# Reshaping a minibinder against a DUF924 protein

Our target is a DUF924 domain-containing protein from Alphaproteobacteria: MDEQISAVLDFWFDGVVEGEMRPEWWEQSDEFDAQIRGQFGETHKRAAAGELDDWTETAEGALALVIVLDQFSRNLNRGSAAAFANDPKALSIAEMAIGKGWDQQFPEPNKVFFYLPHEHSEDIEVQRRCFDLFAKTKMGTEYAEAHMKLIERFGRFPHRNKVLGRANTPEEEAYLAQPREGFEAG

Our starting design is a helical minibinder of 64 residues: MSLKEKLREMFRKFARRIREDGESSRDAVKEVEKELSKVDEDAEEIREALQQFKFFLFLLNKYY

Structure prediction before any mutation:
Amino acid sequence: MDEQISAVLDFWFDGVVEGEMRPEWWEQSDEFDAQIRGQFGETHKRAAAGELDDWTETAEGALALVIVLDQFSRNLNRGSAAAFANDPKALSIAEMAIGKGWDQQFPEPNKVFFYLPHEHSEDIEVQRRCFDLFAKTKMGTEYAEAHMKLIERFGRFPHRNKVLGRANTPEEEAYLAQPREGFEAG
Amino acid sequence: MSLKEKLREMFRKFARRIREDGESSRDAVKEVEKELSKVDEDAEEIREALQQFKFFLFLLNKYY
């Protein structure tokens, strides 16, 4: 296995046990972001430029590349459209890997990182596939359904409009003005 | 209140507070853990519910 692939996976899953989430995944942390920037900033640049596409030759390489493109992009580019720039490529790799059954080689929560590119998609058919993927996990479908409902209603995620420079529709404006008690349209 | 109902109540309560009011995700997890410990369920079900809340926060954190 490529040493860089191992480095990404060892970093991201450090201390992870089945059935538990790593705090750095659900908590915003400047220190964690700085670690990613310092250790994997060049790796991220190369991944985005297509220089690491041979990582897709193995299940581990594909998982690492999806994490770099989908997750590190967000850690490195908080509050910027650049956070989403690599989503189409991460999705393409994830769909290839899932089609080969490579997600099944990993325990939860590790395999879920192949599914997050689907959840991040503004395409309704991708969201429907996301729902089906999460139905097979211990996480269940509640959050996948919430994302899918937003895409069904608006065709996109209204919360991203400001960062992406997209004007809200009147329906999105009304939605964003309501108290949001979850991911669901209110 | 059932575990599922309590979990949904916590999800609704904290989504707005974290996204719009800047509340710490770590503090939210501590509060939810405290509330879940009061539910009359076995320890494995409580642990799984807490992991579902952490996964909810993970998705909320990545929404932006």

The site we are looking at is built from both helices and loops. The target's helices supply aromatic residues such as W26, F113 and Y143, and polar ones such as Q71, H120 and E142. Its loops supply M21, K138, M139 and the stretch from R180 to F183.

Every structure and every shift in binding here comes from computation, not experiment. Each mutant is made from the working design, our best so far, and replaces it only if it is predicted to do better. Substitutions are always in the binder. We begin with a design that the modelling cannot place reliably on the target.

## K54R

Let's start in the binder's third helix, swapping lysine for arginine. With no dependable pose, we cannot say what K54 touches. The result is a predicted loss. The positive charge is preserved, but the mutant cannot be placed either, so we have no contacts to explain the result.

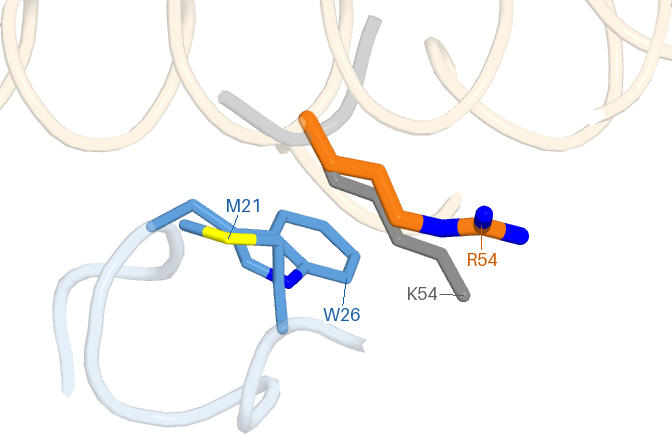
K54R is shown near the target's M21 and W26, with the old side chain in gray, the new one in orange and target residues in blue. These views use one predicted model apiece and draw its polar contacts as dashes; the discussion ignores those that don't recur across predictions.

## R16E

Now we reverse a charge in the first helix, where the partners of R16 are also unknown. Computed binding goes down. The pose is still uncertain, and the reason stays open.

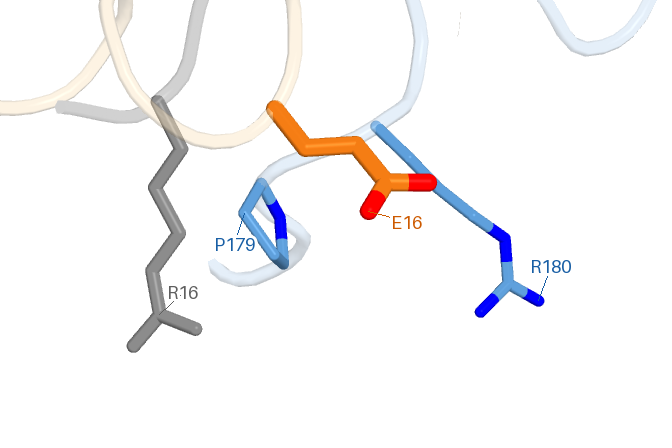
R16E is shown with the target's P179 and R180.

## F11L and F58W

Here two phenylalanines change together, neither with known contacts: F11 in the first helix becomes leucine, and F58 in the third becomes tryptophan. The pair is expected to hurt. We still have no trustworthy pose, and we cannot divide the blame between the two.

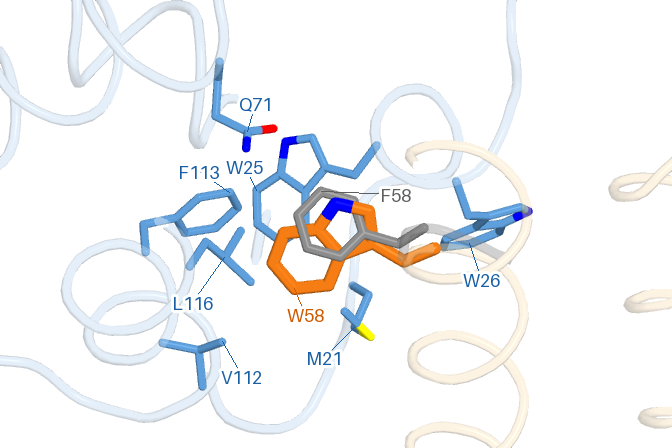
F58W is shown among target residues including M21, W25, W26 and F113.

## K62Q

Near the end of the third helix, K62, whose partners we cannot assign, becomes a neutral glutamine. This brings a large predicted gain. The binder now settles into a defined pose, with Q62 hydrogen bonding to the target's Q71. An amide can both donate and accept hydrogen bonds, and it probably suits this polar spot better than a positive charge close to the target's R74. K62Q goes into the working design.

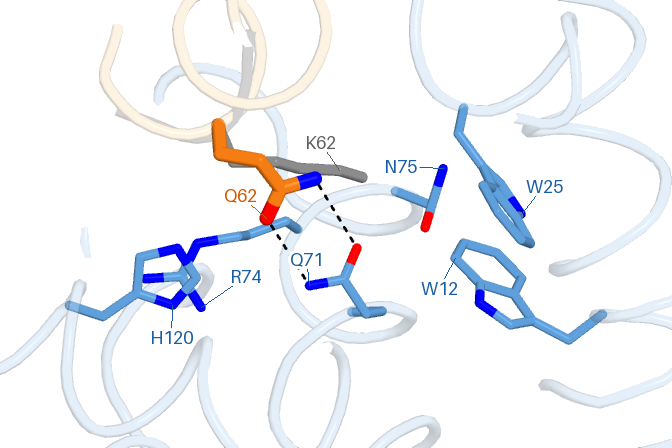
K62Q is shown with target residues including Q71, R74 and H120.

## A15S

In the first helix, A15 just grazes the target's G182, and serine gives it a hydroxyl. Computed binding is essentially unchanged. S15 rests against G182 and hydrogen bonds to its backbone, but the binder's F11 loses the target's Y143, and the binder's E48 and Q52 lose their bonds to the target's K138. These changes may cancel out, and we leave the working design as it is.

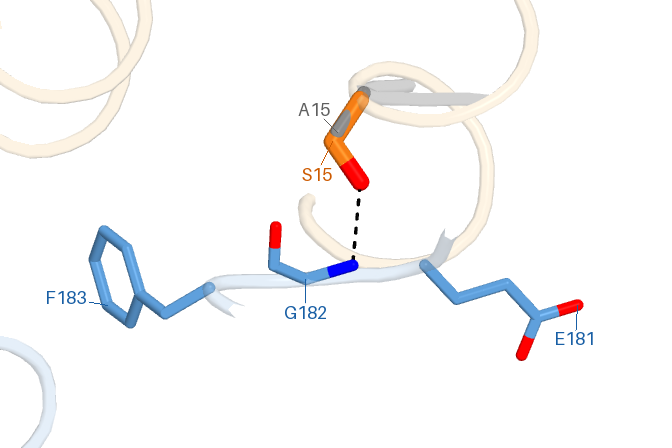
A15S is shown beside the target's E181, G182 and F183.

## R16K

We return to R16, which we can now see lying against the target's E181, and make it lysine. The modelled interaction stays about as strong. K16 only brushes the target's R180, and the binder's Y64 loses touch with the target's H159. Since lysine is tolerated and glutamate was not, positive charge may matter more than shape here, although glutamate was tested before there was a clear pose.

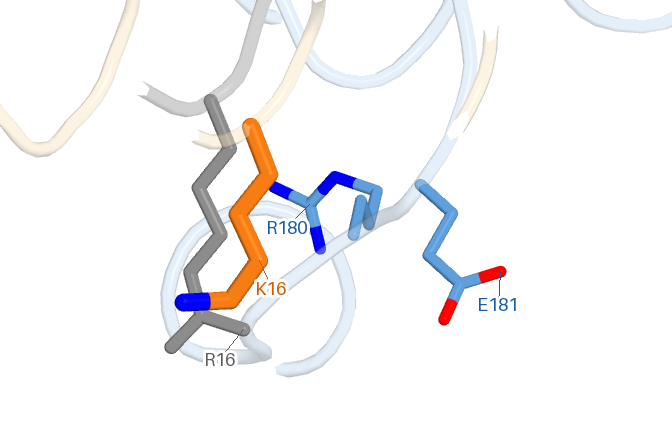
R16K is shown with the target's R180 and E181.

## A15S and Y63E

This mutant pairs serine at position 15, beside the target's G182, with glutamate in the binder's tail. There, Y63 leans on the target's L150, H159 and F183. Together the substitutions are predicted to boost binding.

S15 again bonds to the backbone of G182. E63 hydrogen bonds through its own backbone to H159 and contacts the target's G186. A15S alone made little difference, which points to Y63E or to the combination. An acid may be well placed near the target's basic R160. We carry both substitutions forward.

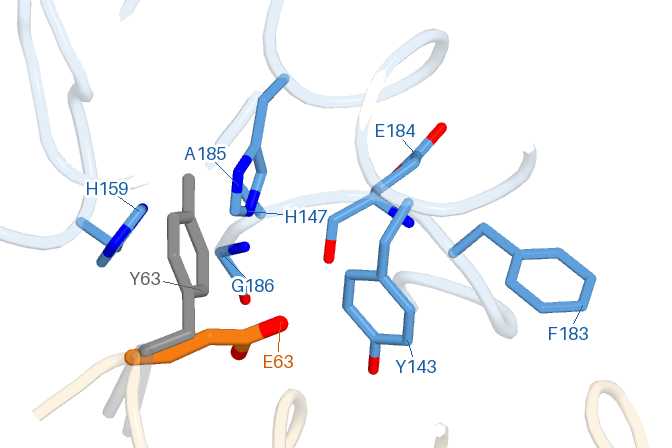
Y63E is shown with target residues including H159, F183 and G186.

## R19D and F55W

In the first helix, R19 sits close to a like charge, the target's R180, and we make it aspartate. In the third, F55 nestles among the target's M21, V112, F134 and M139, and we enlarge it to tryptophan. The modelled interaction gets much weaker.

D19 does form a salt bridge with R180, while W55 trades F134 for the target's Y143. A few contacts appear elsewhere, but the binder's R8 and E48 lose their salt bridges and S15 loses its hydrogen bond. Perhaps the larger ring shifts the binder, though either substitution could be responsible.

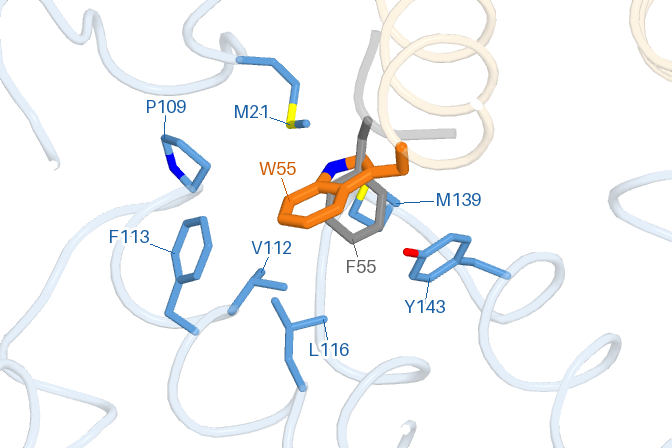
F55W is shown among target residues including M21, V112, M139 and Y143.

## R12K

R12, in the first helix, makes only glancing contact with the target's G182. With lysine there, we see no real predicted change. K12 lies along the target's E181 and forms a salt bridge with it. A charge pair at an exposed edge competes with water, which may be why it adds so little.

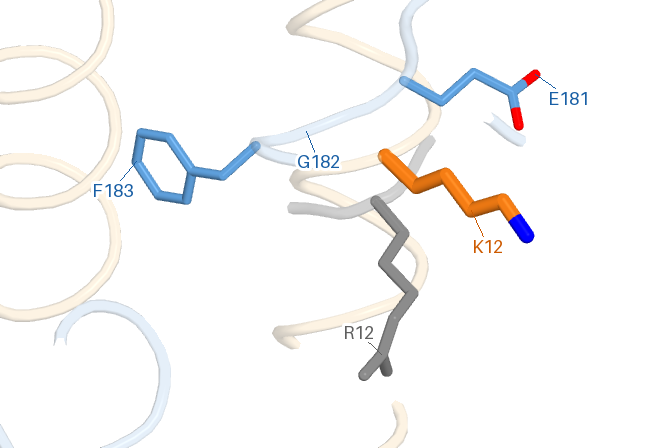
R12K is shown near the target's E181, G182 and F183.

## R19N

Next, R19 changes on its own, putting a neutral asparagine opposite the target's R180. This is predicted to diminish binding. N19 keeps no lasting contact with the target. Both mutants that shorten this residue fare worse, so arginine's reach may be worth more than the repulsion costs.

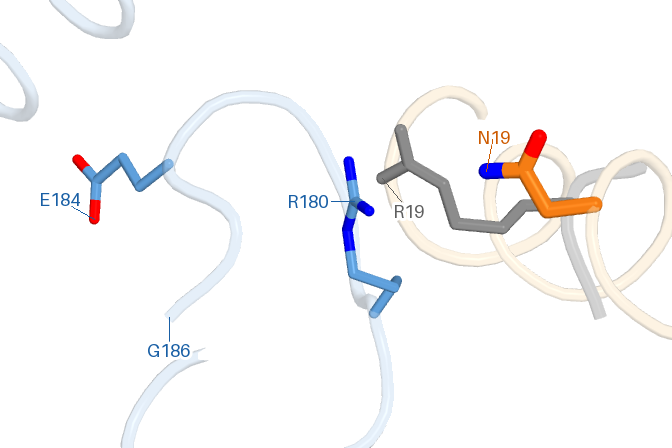
R19N is shown with the target's R180, E184 and G186.

## S25D

In the second helix, S25 rests against the target's W26, and we replace it with aspartate. Computed binding falls. D25 still touches W26 and also meets the target's E27, so acid against acid is a plausible cause. Farther away, the binder's S15 loses its bond to the target's G182, and Q62 slips off the target's H120.

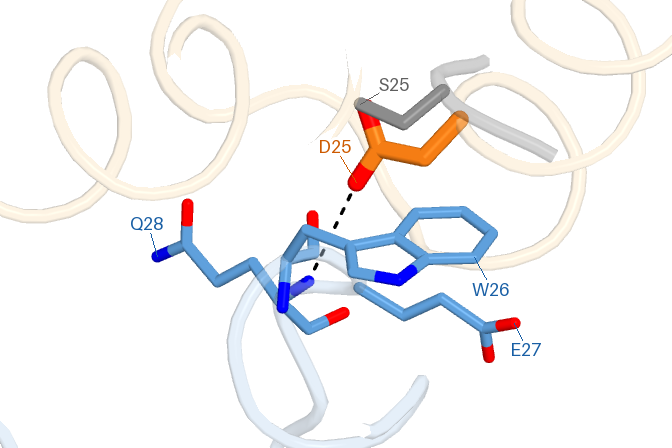
S25D is shown beside the target's W26, E27 and Q28.

## Y64N

The binder's last residue, Y64, skims the target's G79, A83 and F84. Changing it to asparagine is expected neither to help nor to hurt. N64 is just as loosely attached, near the target's G79, F84 and H159, which suggests that the ring contributes little.

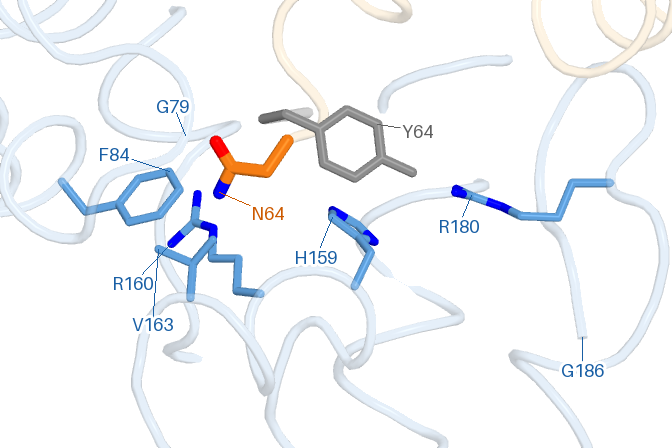
Y64N is shown with target residues including G79, F84 and H159.

## F11D

Back in the first helix, F11 lies against the target's Y143, G182 and F183. We exchange its ring for a small acid, and the modelled interaction gets stronger.

D11 stays in contact with Y143 and now hydrogen bonds to it, while the binder's L60 gains contact with F183. The new bond and the closer fit may outweigh having a like charge, the target's E142, nearby. Leucine here was only tried alongside F58W, so it offers no clean comparison. F11D joins the working design.

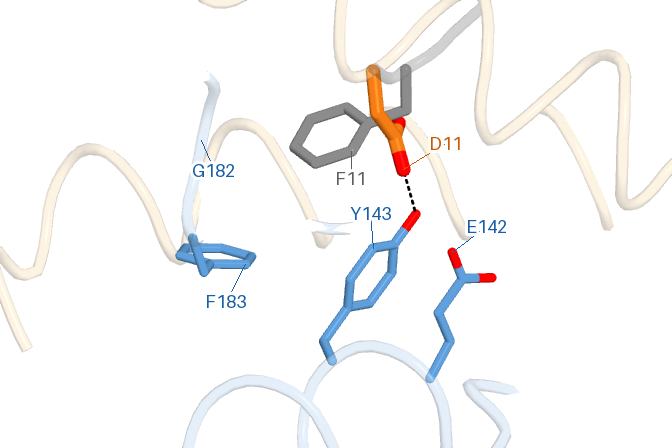
F11D is shown with the target's E142, Y143, G182 and F183.

## Q52N and L60F

Both of these are in the third helix. Q52 hydrogen bonds to the backbone of the target's K138, touches M139, and bonds through its own backbone to Y143. L60 sits against the target's G182 and F183. Shortening the first and enlarging the second gives a predicted loss.

N52 hardly reaches those partners. F60 keeps F183 and meets the target's R180, from which the binder's R19 pulls away. Lost reach at 52 and crowding at 60 are both plausible, and this mutant cannot separate them.

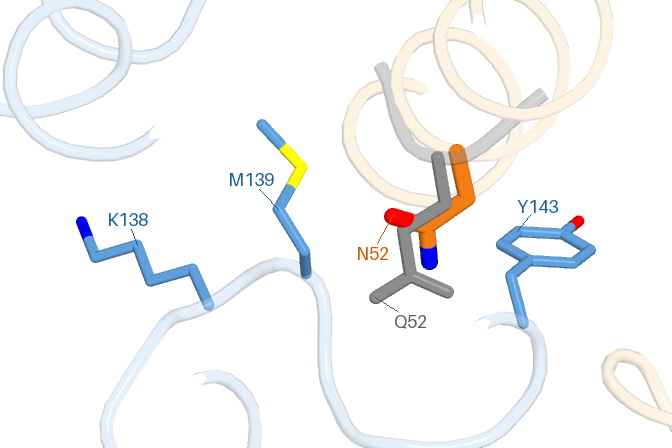
Q52N is shown with the target's K138, M139 and Y143.

## K54V

We can now see K54 lying across the target's M21 and W26. We replace it with a short, branched valine, and computed binding drops sharply.

V54 touches the same residues, so the local contacts don't explain it. Across the interface, though, the binder's D11 loses its bond to the target's Y143, and R8 loses close contact with the target's E142. Arginine also fared worse, on the starting design, so lysine's particular length and flexibility may help seat the binder.

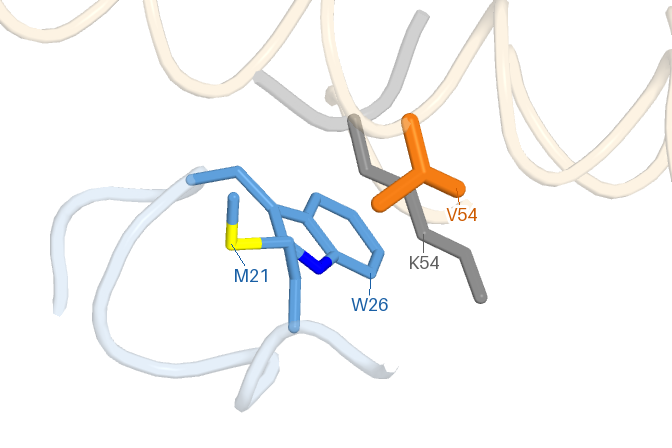
K54V is shown against the target's M21 and W26.

## E48L

E48, in the third helix, forms a salt bridge with the target's K138. Leucine removes its charge, and predicted binding holds about level. L48 rests against K138, while the binder's Q52 loses contact with the target's M139. Nonpolar contact with the lysine's carbon chain may make up for the bridge.

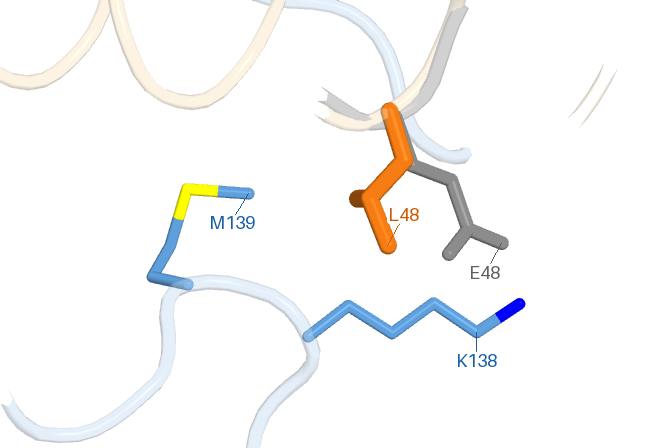
E48L is shown with the target's K138 and M139.

## E48Q

At the same position, we replace the acid that pairs with the target's K138 by its amide. The computed interaction is much as before. Q48 touches K138 and hydrogen bonds to its backbone, and the binder's Q52 again loses the target's M139. With acidic, nonpolar and amide side chains all doing similarly, the salt bridge looks dispensable.

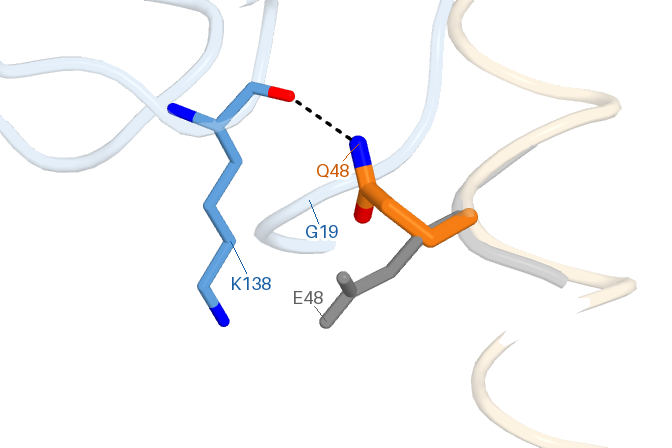
E48Q is shown with the target's G19 and K138.

## The design with F11D, A15S, K62Q and Y63E

Our best design overall has a well-defined modelled interface and is predicted to bind far better than the start: MSLKEKLREMDRKFSRRIREDGESSRDAVKEVEKELSKVDEDAEEIREALQQFKFFLFLLNQEY

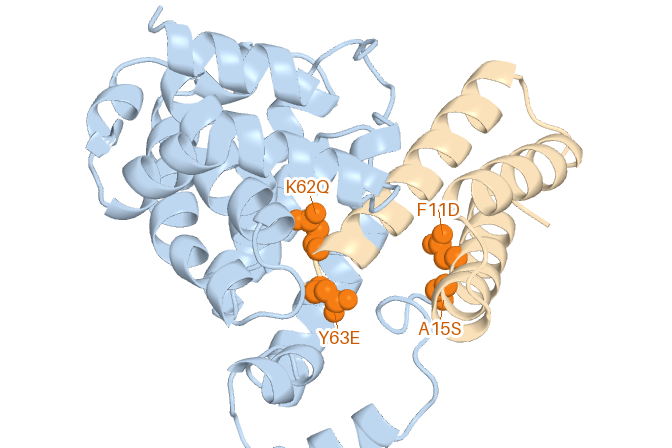
The whole final complex is shown with the target in pale blue, the binder in pale orange and the side chains that differ from the start as orange spheres.

So what does this target want? In the models, the binder's third helix carries the interface. F55 and F58 fill a hydrophobic surface around the target's M21, V112, F113 and L116, while F56, L59 and L60 gather around the target's F183. The predictions favor keeping these sizes, although the bulkier replacements were only tried in pairs with other substitutions.

The clearest preference is for glutamine at binder position 62, bonding to the target's Q71 and H120. The predictions also favor lysine at 54 across the target's M21 and W26, aspartate at 11 to bond with the target's Y143, and a long arginine at 19 reaching the target's G182 backbone. Serine at 15 and glutamate at 63 are favored as a pair, and glutamine at 52 is worth keeping. Positions 12, 48 and 64 tolerate the changes tried, as position 16 does lysine.

The predictions argue against lysine at 62, arginine or valine at 54, a short residue at 19, and acids at 16 or 25. And judge each substitution by the whole interface, because here a new salt bridge does not guarantee a predicted gain, and a nearby like charge does not rule one out.